Designing a minibinder for a glutaredoxin

The target is a glutaredoxin from Candidatus Nanohaloarchaea, a member of a family of small redox proteins.

Target sequence: MTEAEILTTPTCPHCTKLKEWMDQNGYDYTEVDPEEDTERAVELMRKSGERGVPQTFVGDEFVLGFRPDMVQELMEQSATADVKHR

The starting binder has 93 residues: PNKITIIFGDDDIEYILDLYEKLRKFLKKKGVKARIRVVDENGEEKEATVDPDNPEKQLGRVFLRRLMESPLPLEITIEFDEGFEEFLELLQQ

Predicted starting complex, target first:
């Protein structure tokens, strides 16, 4: 099961839109808020080198901003890899 | 009490994250409180006292979340109850 991590903040409108889009498409994800899971948020920002939100992490790849077509590509690409390695 | 003011004016995210790590570890190791004030380009100010027992959440709220939401530059002031000189030495590594 491919699960994304989405770096978010509570007041971010694009974060809300992305989560709604993920829900509508049945994509699994965990939200990472720097106040609620500070250490994971730091790890993610080190991986991307970016401070903006939202950031969607799938495996070793990430997408900055509200870009559902790019997120979809990563989610489907990782799902194929997960099946191969089971 | 001594304090340090740091201004982040660009996208050097690694330096900022290193500051977070050094501050977090220092507070836990010394068991001291810090007062953190963050002022953004628009003059909006947030302040918190960071408890050494569990500094991650408070630093996440007052420091990291502001870094992620606010326009640069950010002015960050850190004031310690004690240990300021030791923290300065840590920053210079």
């Amino acid at each position: 099961m491919t699960e994304a991590e989405i770096l978010t903040t509570p007041t971010c409108p694009h974060c809300t839109k992305l989560k709604e889009w993920m829900d509508q498409n049945g994509y699994d994800y965990t939200e990472v808020d720097p106040e609620e899971d500070t250490e994971r948020a730091v790890e993610l920002m080190r991986k991307s080198g970016e401070r903006g939100v939202p950031q969607t992490f799938v495996g070793d790849e990430f997408v900055l901003g509200f870009r559902p077509d790019m997120v979809q590509e990563l989610m489907e690409q990782s799902a194929t890899a997960d099946v191969k390695h089971r | 009490p001594n304090k340090i003011t740091i201004i982040f004016g660009d996208d050097d995210i690694e330096y900022i994250l290193d500051l977070y790590e050094k501050l977090r570890k220092f507070l836990k190791k010394k068991g001291v409180k810090a007062r953190i004030r963050v002022v953004d380009e628009n003059g909006e100010e947030k302040e918190a006292t960071v408890d050494p027992d569990n500094p991650e959440k408070q630093l996440g709220r007052v420091f990291l979340r502001r870094l992620m939401e606010s326009p640069l530059p950010l002015e960050i002031t850190i004031e310690f109850d004690e240990g300021f000189e030791e923290f300065l030495e840590l920053l210079q590594q």

The site on the target includes a helical face (T38, E39, V42, M45 and R46), the strand residue L7, and loops running from T8 to T11, P34 to E36 and G49 to V53. All structures and outcomes here come from computer prediction, and real binding may differ. Every substitution is made in the binder, and each design is compared with the baseline, the best design up to that point.

1. What happens when D18Q, L67Q and M68H are made together? The design comes out far behind in the prediction and is dropped. In the starting binder, D18 in helix 1 forms a salt bridge with target R46. In helix 2, L67 lies against target R51, and M68 nestles among target L7, T9, P34 and M45. The variant cannot be placed reliably on the target. Losing a charge pair and making two hydrophobic side chains polar could each contribute.

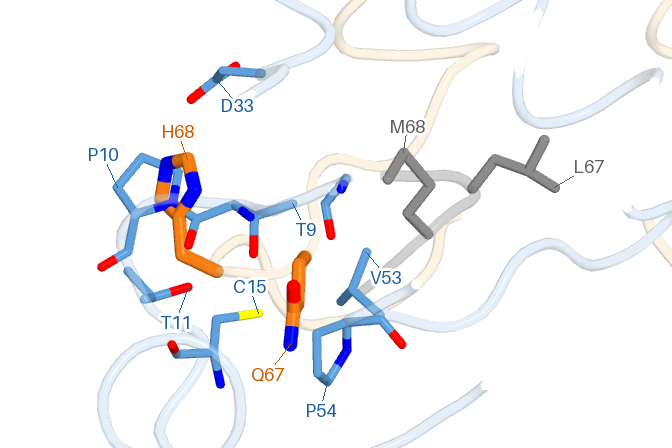
M68H and L67Q, overlaid on the earlier design's pose near target L7, T9 and V53, with old side chains gray, new ones orange and target residues blue. Throughout, dashed lines are the polar contacts of just the one model drawn; the description keeps to bonds found in a majority of the models.

2. How does E14N, in helix 1, affect the binder? The predicted effect is positive, and this design becomes the baseline. E14 only grazes target R46, whereas N14 forms a hydrogen bond with it. The shorter, neutral side chain may sit more comfortably beside the arginine, despite giving up a complementary charge.

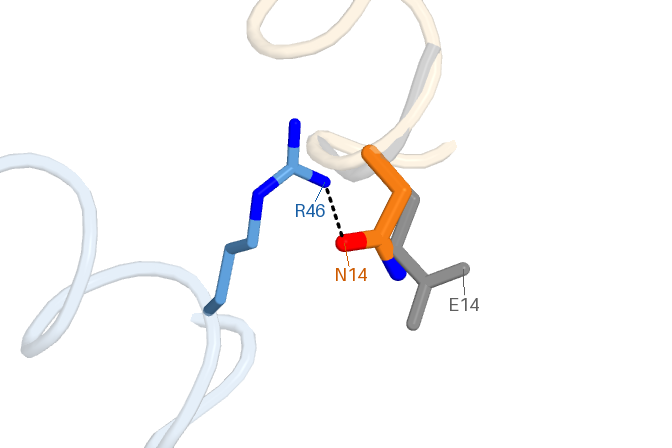
E14N beside target R46.

3. What follows from I13L, E44D and R66P? The set is computed to be favorable, and all three are carried forward. In helix 1, I13 touches target M45, G49 and R51, while L13 trades M45 for E50. Position 44, in a strand, has no lasting contact either way, and P66 in helix 2 brushes target R51, where R66 had no stable partner. Binder L64 gains contact with target T38 and V42, although E56 stops resting on T38 and K57 loses a salt bridge to target E35. Adjusted hydrophobic packing may help, but no single substitution can take the credit.

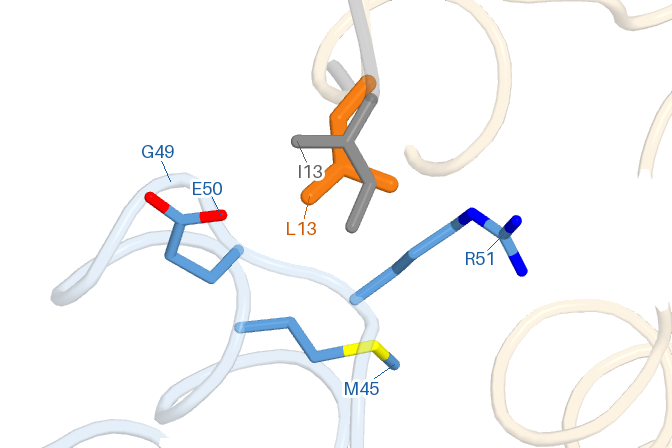
I13L with target M45, G49, E50 and R51.

4. How does the binder fare with I36V and L72M? It comes out ahead in the prediction and becomes the baseline. Binder position 36 is in a strand and stays clear of the interface, while loop residue 72 leans on target R51 as either leucine or methionine. The new contacts lie elsewhere: binder D10 forms a salt bridge with R51, and L67 reaches target M45. A small shift in fit may be responsible, though the contacts do not say which substitution causes it.

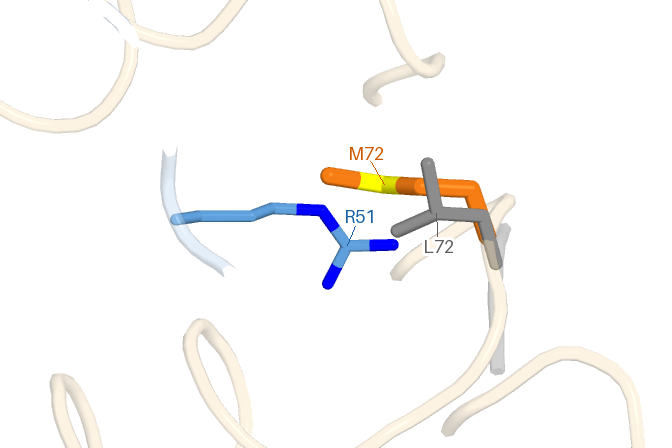
L72M next to target R51.

5. What do D10Y, Y20H and R61H do in combination? The result is expected to be a weaker binder, so the baseline stands. Loop residue 10 exchanges its salt bridge with target R51 for a glancing contact. In helix 1, the smaller H20 only skims target T38 and V42, which Y20 covers. In helix 2, H61 has a hydrogen bond to target E35 in place of a salt bridge. Binder R65 and P71 pick up contacts while L64 and M72 lose some. Weaker charge pairing and thinner packing are both plausible causes.

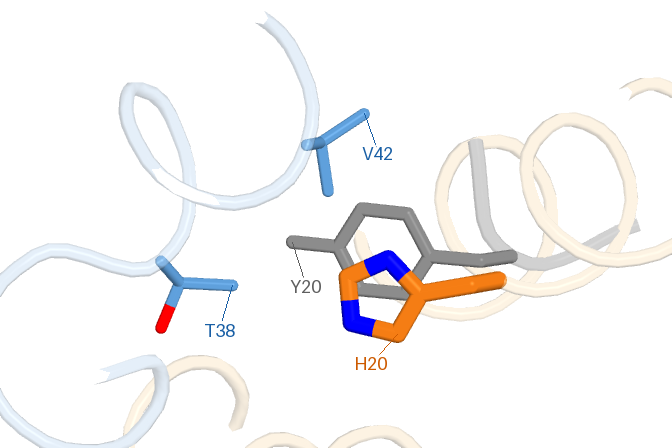
Y20H with target T38 and V42.

6. Where do P66E and E69V, both in helix 2, leave the design? They leave it far behind in the prediction and are not kept. E69 lies against target T9 and hydrogen bonds to both T9 and T11. Valine has no polar group to offer these threonines and only grazes target T9 and V53. E66 also loses the proline's light touch on target R51. The missing hydrogen bonds are a likely cost, but either substitution could contribute.

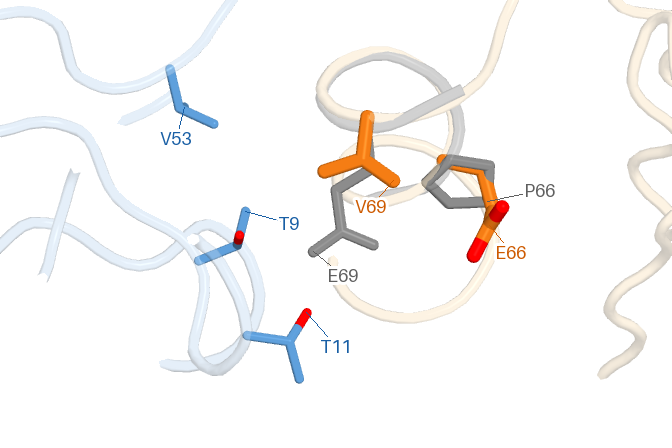
E69V and P66E, shown with target T9, T11 and V53.

7. What is the effect of L17W in helix 1? It is computed to be strongly unfavorable, and leucine stays. L17 fits against V42, M45 and R46 on the target's helix. With tryptophan there, the model finds no dependable arrangement of the two proteins. Both residues are hydrophobic, so the likely trouble is a large, rigid ring in a space suited to leucine.

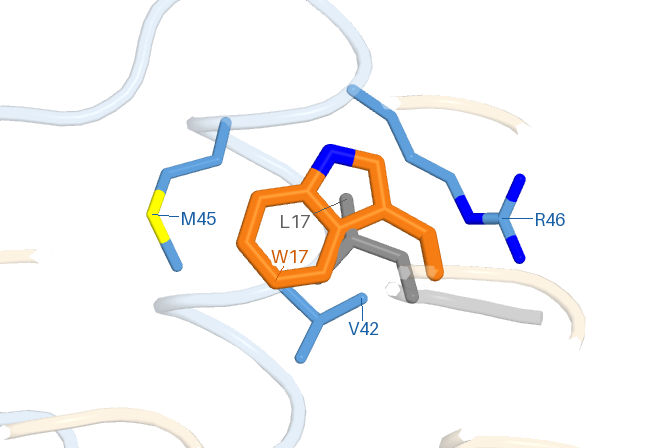
L17W with target V42, M45 and R46.

8. What does E69K do? Its predicted effect is negative, and the baseline is retained. K69 makes only slight contact with target T11, and the glutamate's hydrogen bonds to T9 and T11 disappear. Binder K57 regains a salt bridge to target E35, apparently too little to compensate. Together with the valine in design 6, this suggests that the threonine loop prefers a side chain that accepts hydrogen bonds.

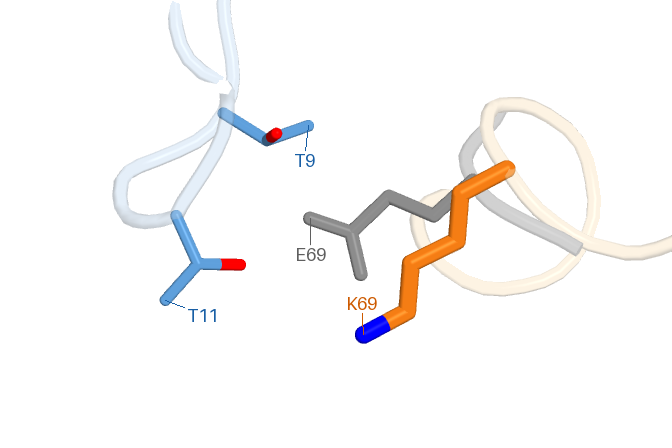
E69K beside target T9 and T11.

9. How do E21V, E56Y and L67I perform as a group? The design is expected to be a much weaker binder and is set aside. Position 21 in helix 1 goes from brushing target V42 and R46 to brushing R46 alone. In helix 2, Y56 keeps the backbone hydrogen bond to target T38, removes a like-charge pairing with E39 and rests against both, which looks helpful on paper. I67 still holds target R51 but loses M45. That loss may matter, though the contacts do not fully explain so large a drop.

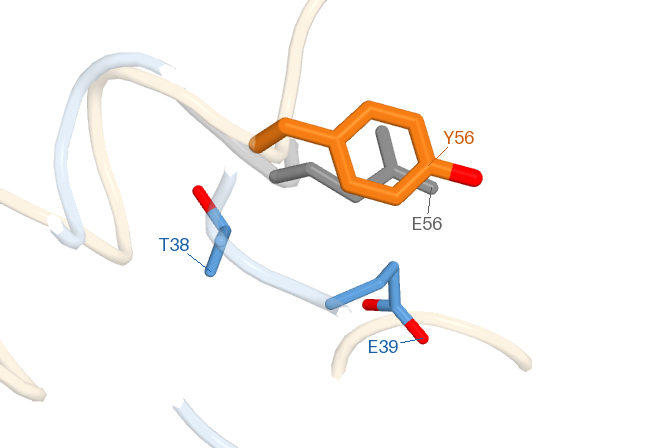
E56Y with target T38 and E39.

10. What comes of L13M, E56D and L64I? The predicted effect is strongly negative, and none is adopted. M13 touches target M45 instead of E50, while D56 and I64 keep the partners of the residues they replace. Around them, binder R65 gains target T9, but D10 loses its salt bridge to target R51 and L67 no longer lies against that arginine. Even chemically conservative substitutions may therefore loosen the hold on R51, although the one responsible cannot be identified.

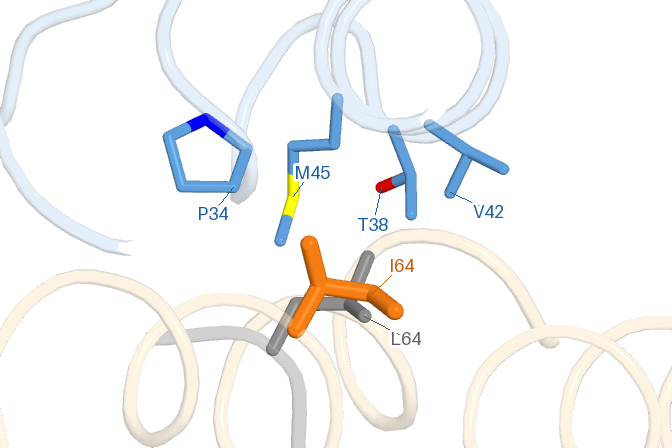
L64I with target P34, T38, V42 and M45.

11. What happens with K57R and E75K? The prediction is about level with the baseline, which stays in place. In helix 2, R57 preserves the lysine's salt bridge to target E36, though it no longer rests against E35. Position 75, in a strand, has no regular contact with either charge. Keeping the charge pair at the interface probably explains why so little changes.

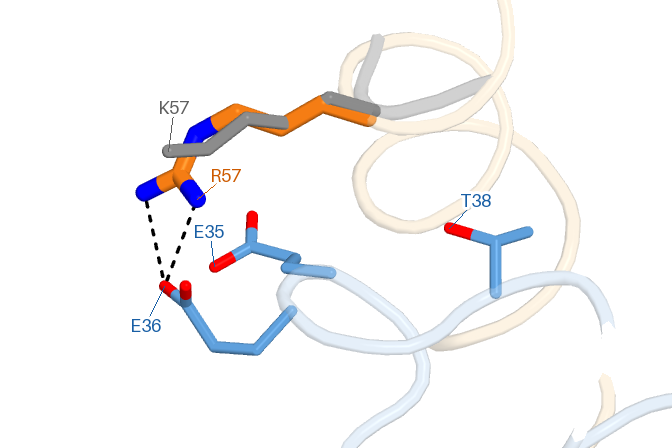
K57R near target E35, E36 and T38.

12. How does E21W turn out? It comes out behind in the prediction and is discarded. E21 lightly touches target V42 and R46, and W21 touches E39 and R46 just as lightly. The large ring finds no real packing and removes a negative charge near the arginine, which may be why it suits this polar edge poorly.

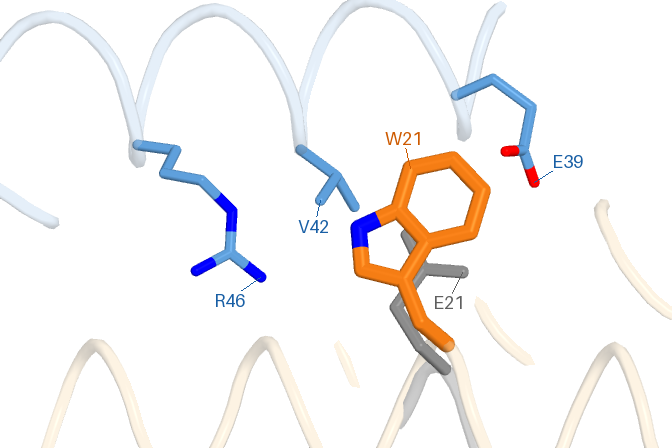
E21W with target E39, V42 and R46.

13. What is the result of N14L, E21D and R65Q? This design is expected to be a stronger binder and becomes the baseline. D21 forms a salt bridge with target R46, despite lying near the like-charged E39. N14 by now only brushes R46, and L14 does the same. In helix 2, R65 touches target P10, hydrogen bonds to T11 and pairs with E35, whereas Q65 merely skims P10, P34 and E35. Elsewhere, binder K57 pairs with E35, E56 settles against E39, and L64 loses target T38. The new salt bridges may outweigh the losses, but the gain belongs to the whole set.

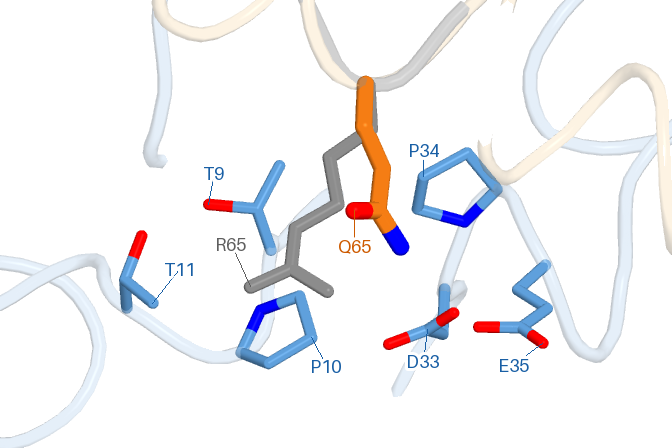
R65Q with target P10, T11, P34 and E35.

14. What do L17F, L64M and L67D bring about? They are computed to be very unfavorable, so the baseline holds. These leucines cover much of the site's nonpolar surface: L17 meets target M45 and R46, L64 meets P34 and V42, and L67 meets M45 and R51. The variant has no trustworthy placement. A ring at 17 echoes design 7, and an aspartate beside M45 could be costly to bury, but their effects cannot be separated.

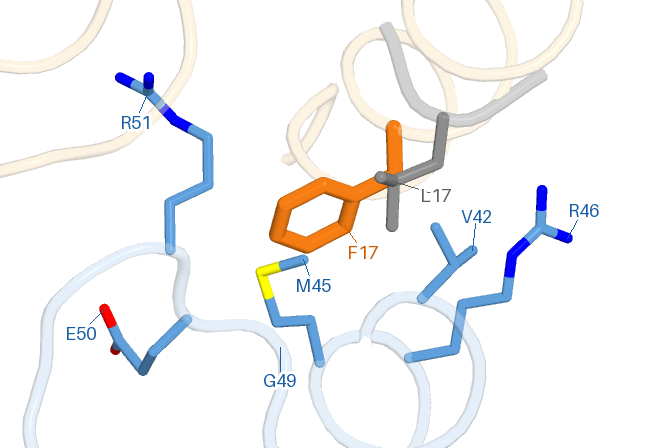
L17F with target V42, M45, R46 and R51.

15. How does the design respond to L17Y, P66R and P71S? It falls far behind in the prediction and is not carried forward. In the baseline, both prolines lightly touch target R51, and L17 sits against M45 and R46 with a backbone hydrogen bond to the latter. The model cannot settle on a complex for the variant. Crowding by another aromatic ring at 17 is a reasonable inference, though removing the prolines could also alter the backbone.

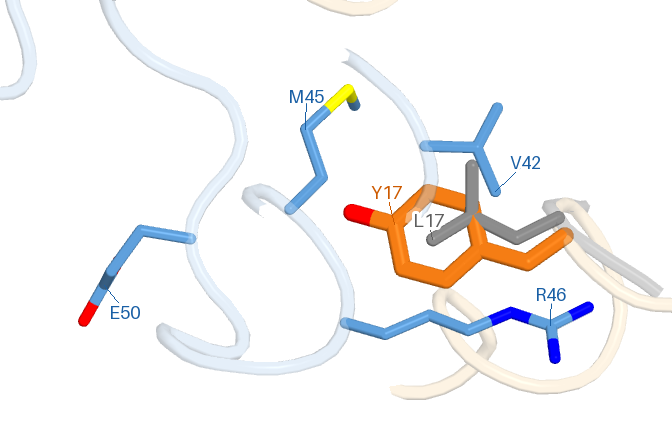
L17Y with target V42, M45, R46 and E50.

16. What does L64W do in helix 2? Its predicted effect is strongly negative, and leucine is kept. L64 touches target P34 and V42, while W64 also reaches E35, T38 and M45. Binder L14, L17 and Q65 gain contacts too. However, D18 loses its salt bridge to target R46, and Y20 loses both its hydrogen bond and its packing with target E39. The bulky ring may shift helix 1 out of position, so more contact need not mean a better fit.

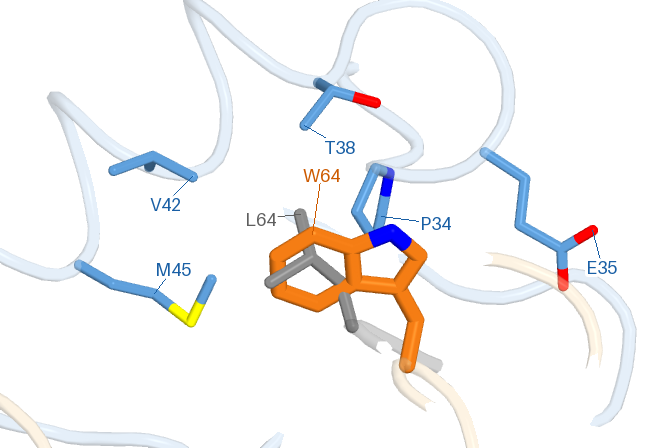
W64 and the leucine it replaces, with target P34, E35, T38, V42 and M45.

17. What does K57R do on its own? Predicted binding is essentially unchanged, and the baseline keeps lysine. Both side chains lie along target E35 and form salt bridges with E35 and E36. As in design 11, this acidic loop seems to accept either long, positively charged residue.

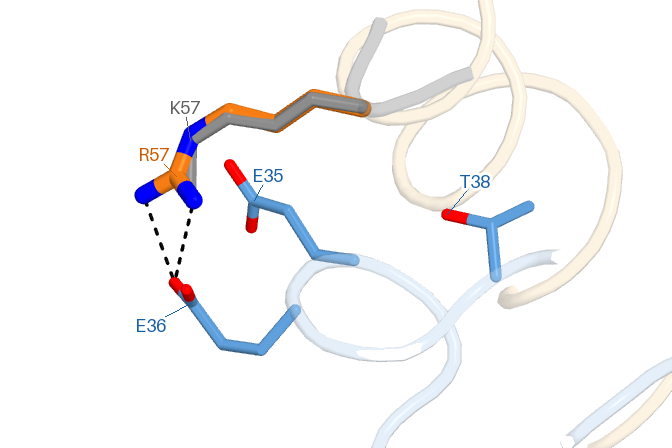
K57R with target E35, E36 and T38.

18. What happens when D18Q, R61V and M68I are combined? The design is expected to be a far weaker binder and is dropped. The baseline has D18 paired with target R46, R61 lying against E35, and M68 among L7, T9, P34 and M45. No reliable complex emerges for the variant. Isoleucine is hydrophobic but may lack methionine's reach and flexibility. Design 1 also contains D18Q alongside a change at 68, so neither position can be blamed alone.

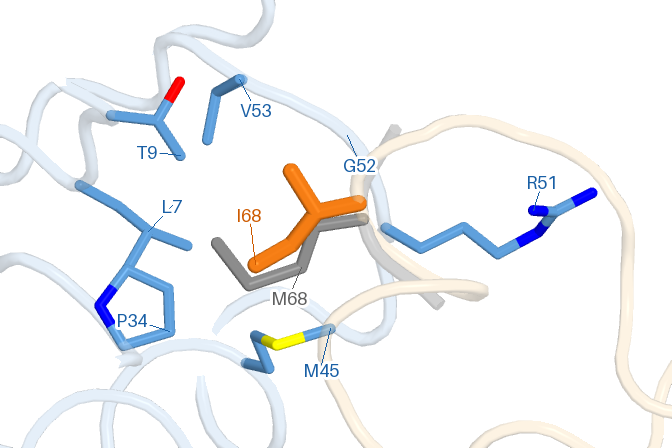
M68I with target L7, T9, P34 and M45.

The best design overall is design 13, which comes out far ahead of the starting binder in the prediction and has a confidently modelled interface. Relative to the start, it carries I13L, E14L, E21D, I36V, E44D, R65Q, R66P and L72M.

Final sequence: PNKITIIFGDDDLLYILDLYDKLRKFLKKKGVKARVRVVDENGDEKEATVDPDNPEKQLGRVFLQPLMESPMPLEITIEFDEGFEEFLELLQQ

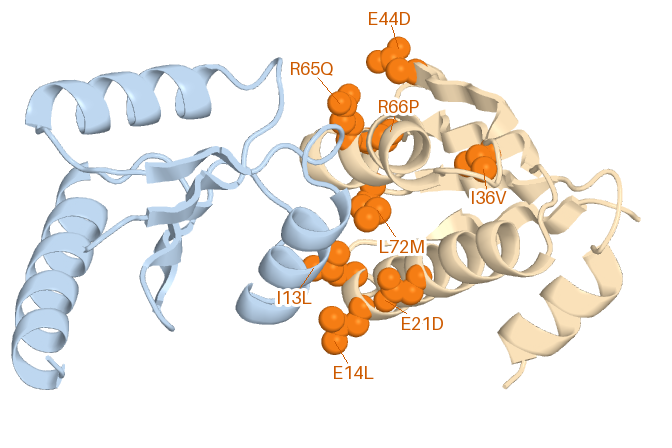
The final complex, with the target pale blue, the binder pale orange and side chains that differ from the start as orange spheres.

The predictions favor a hydrophobic center made of medium-sized side chains. Binder L17, L64 and L67 cover target P34, V42 and M45, with Y20 alongside on T38, E39 and V42, and M68 reaching toward L7 and T9. Around that center, they favor matched polar groups: acidic D18 and D21 for target R46, R24 for target E39, lysine or arginine at 57 for target E35 and E36, and E69 for the hydrogen bonds to target T9 and T11. Target R51 is held by a salt bridge from binder D10, packing from L13, L67 and M72, and backbone hydrogen bonds from L67 and S70.

The predictions argue most directly against tryptophan at binder positions 17, 21 and 64, and lysine at 69. With less certainty, because the evidence comes from combined substitutions, they also discourage other aromatic rings at 17, polar side chains at 67 and 68, and removing the negative charge at 10 or 18.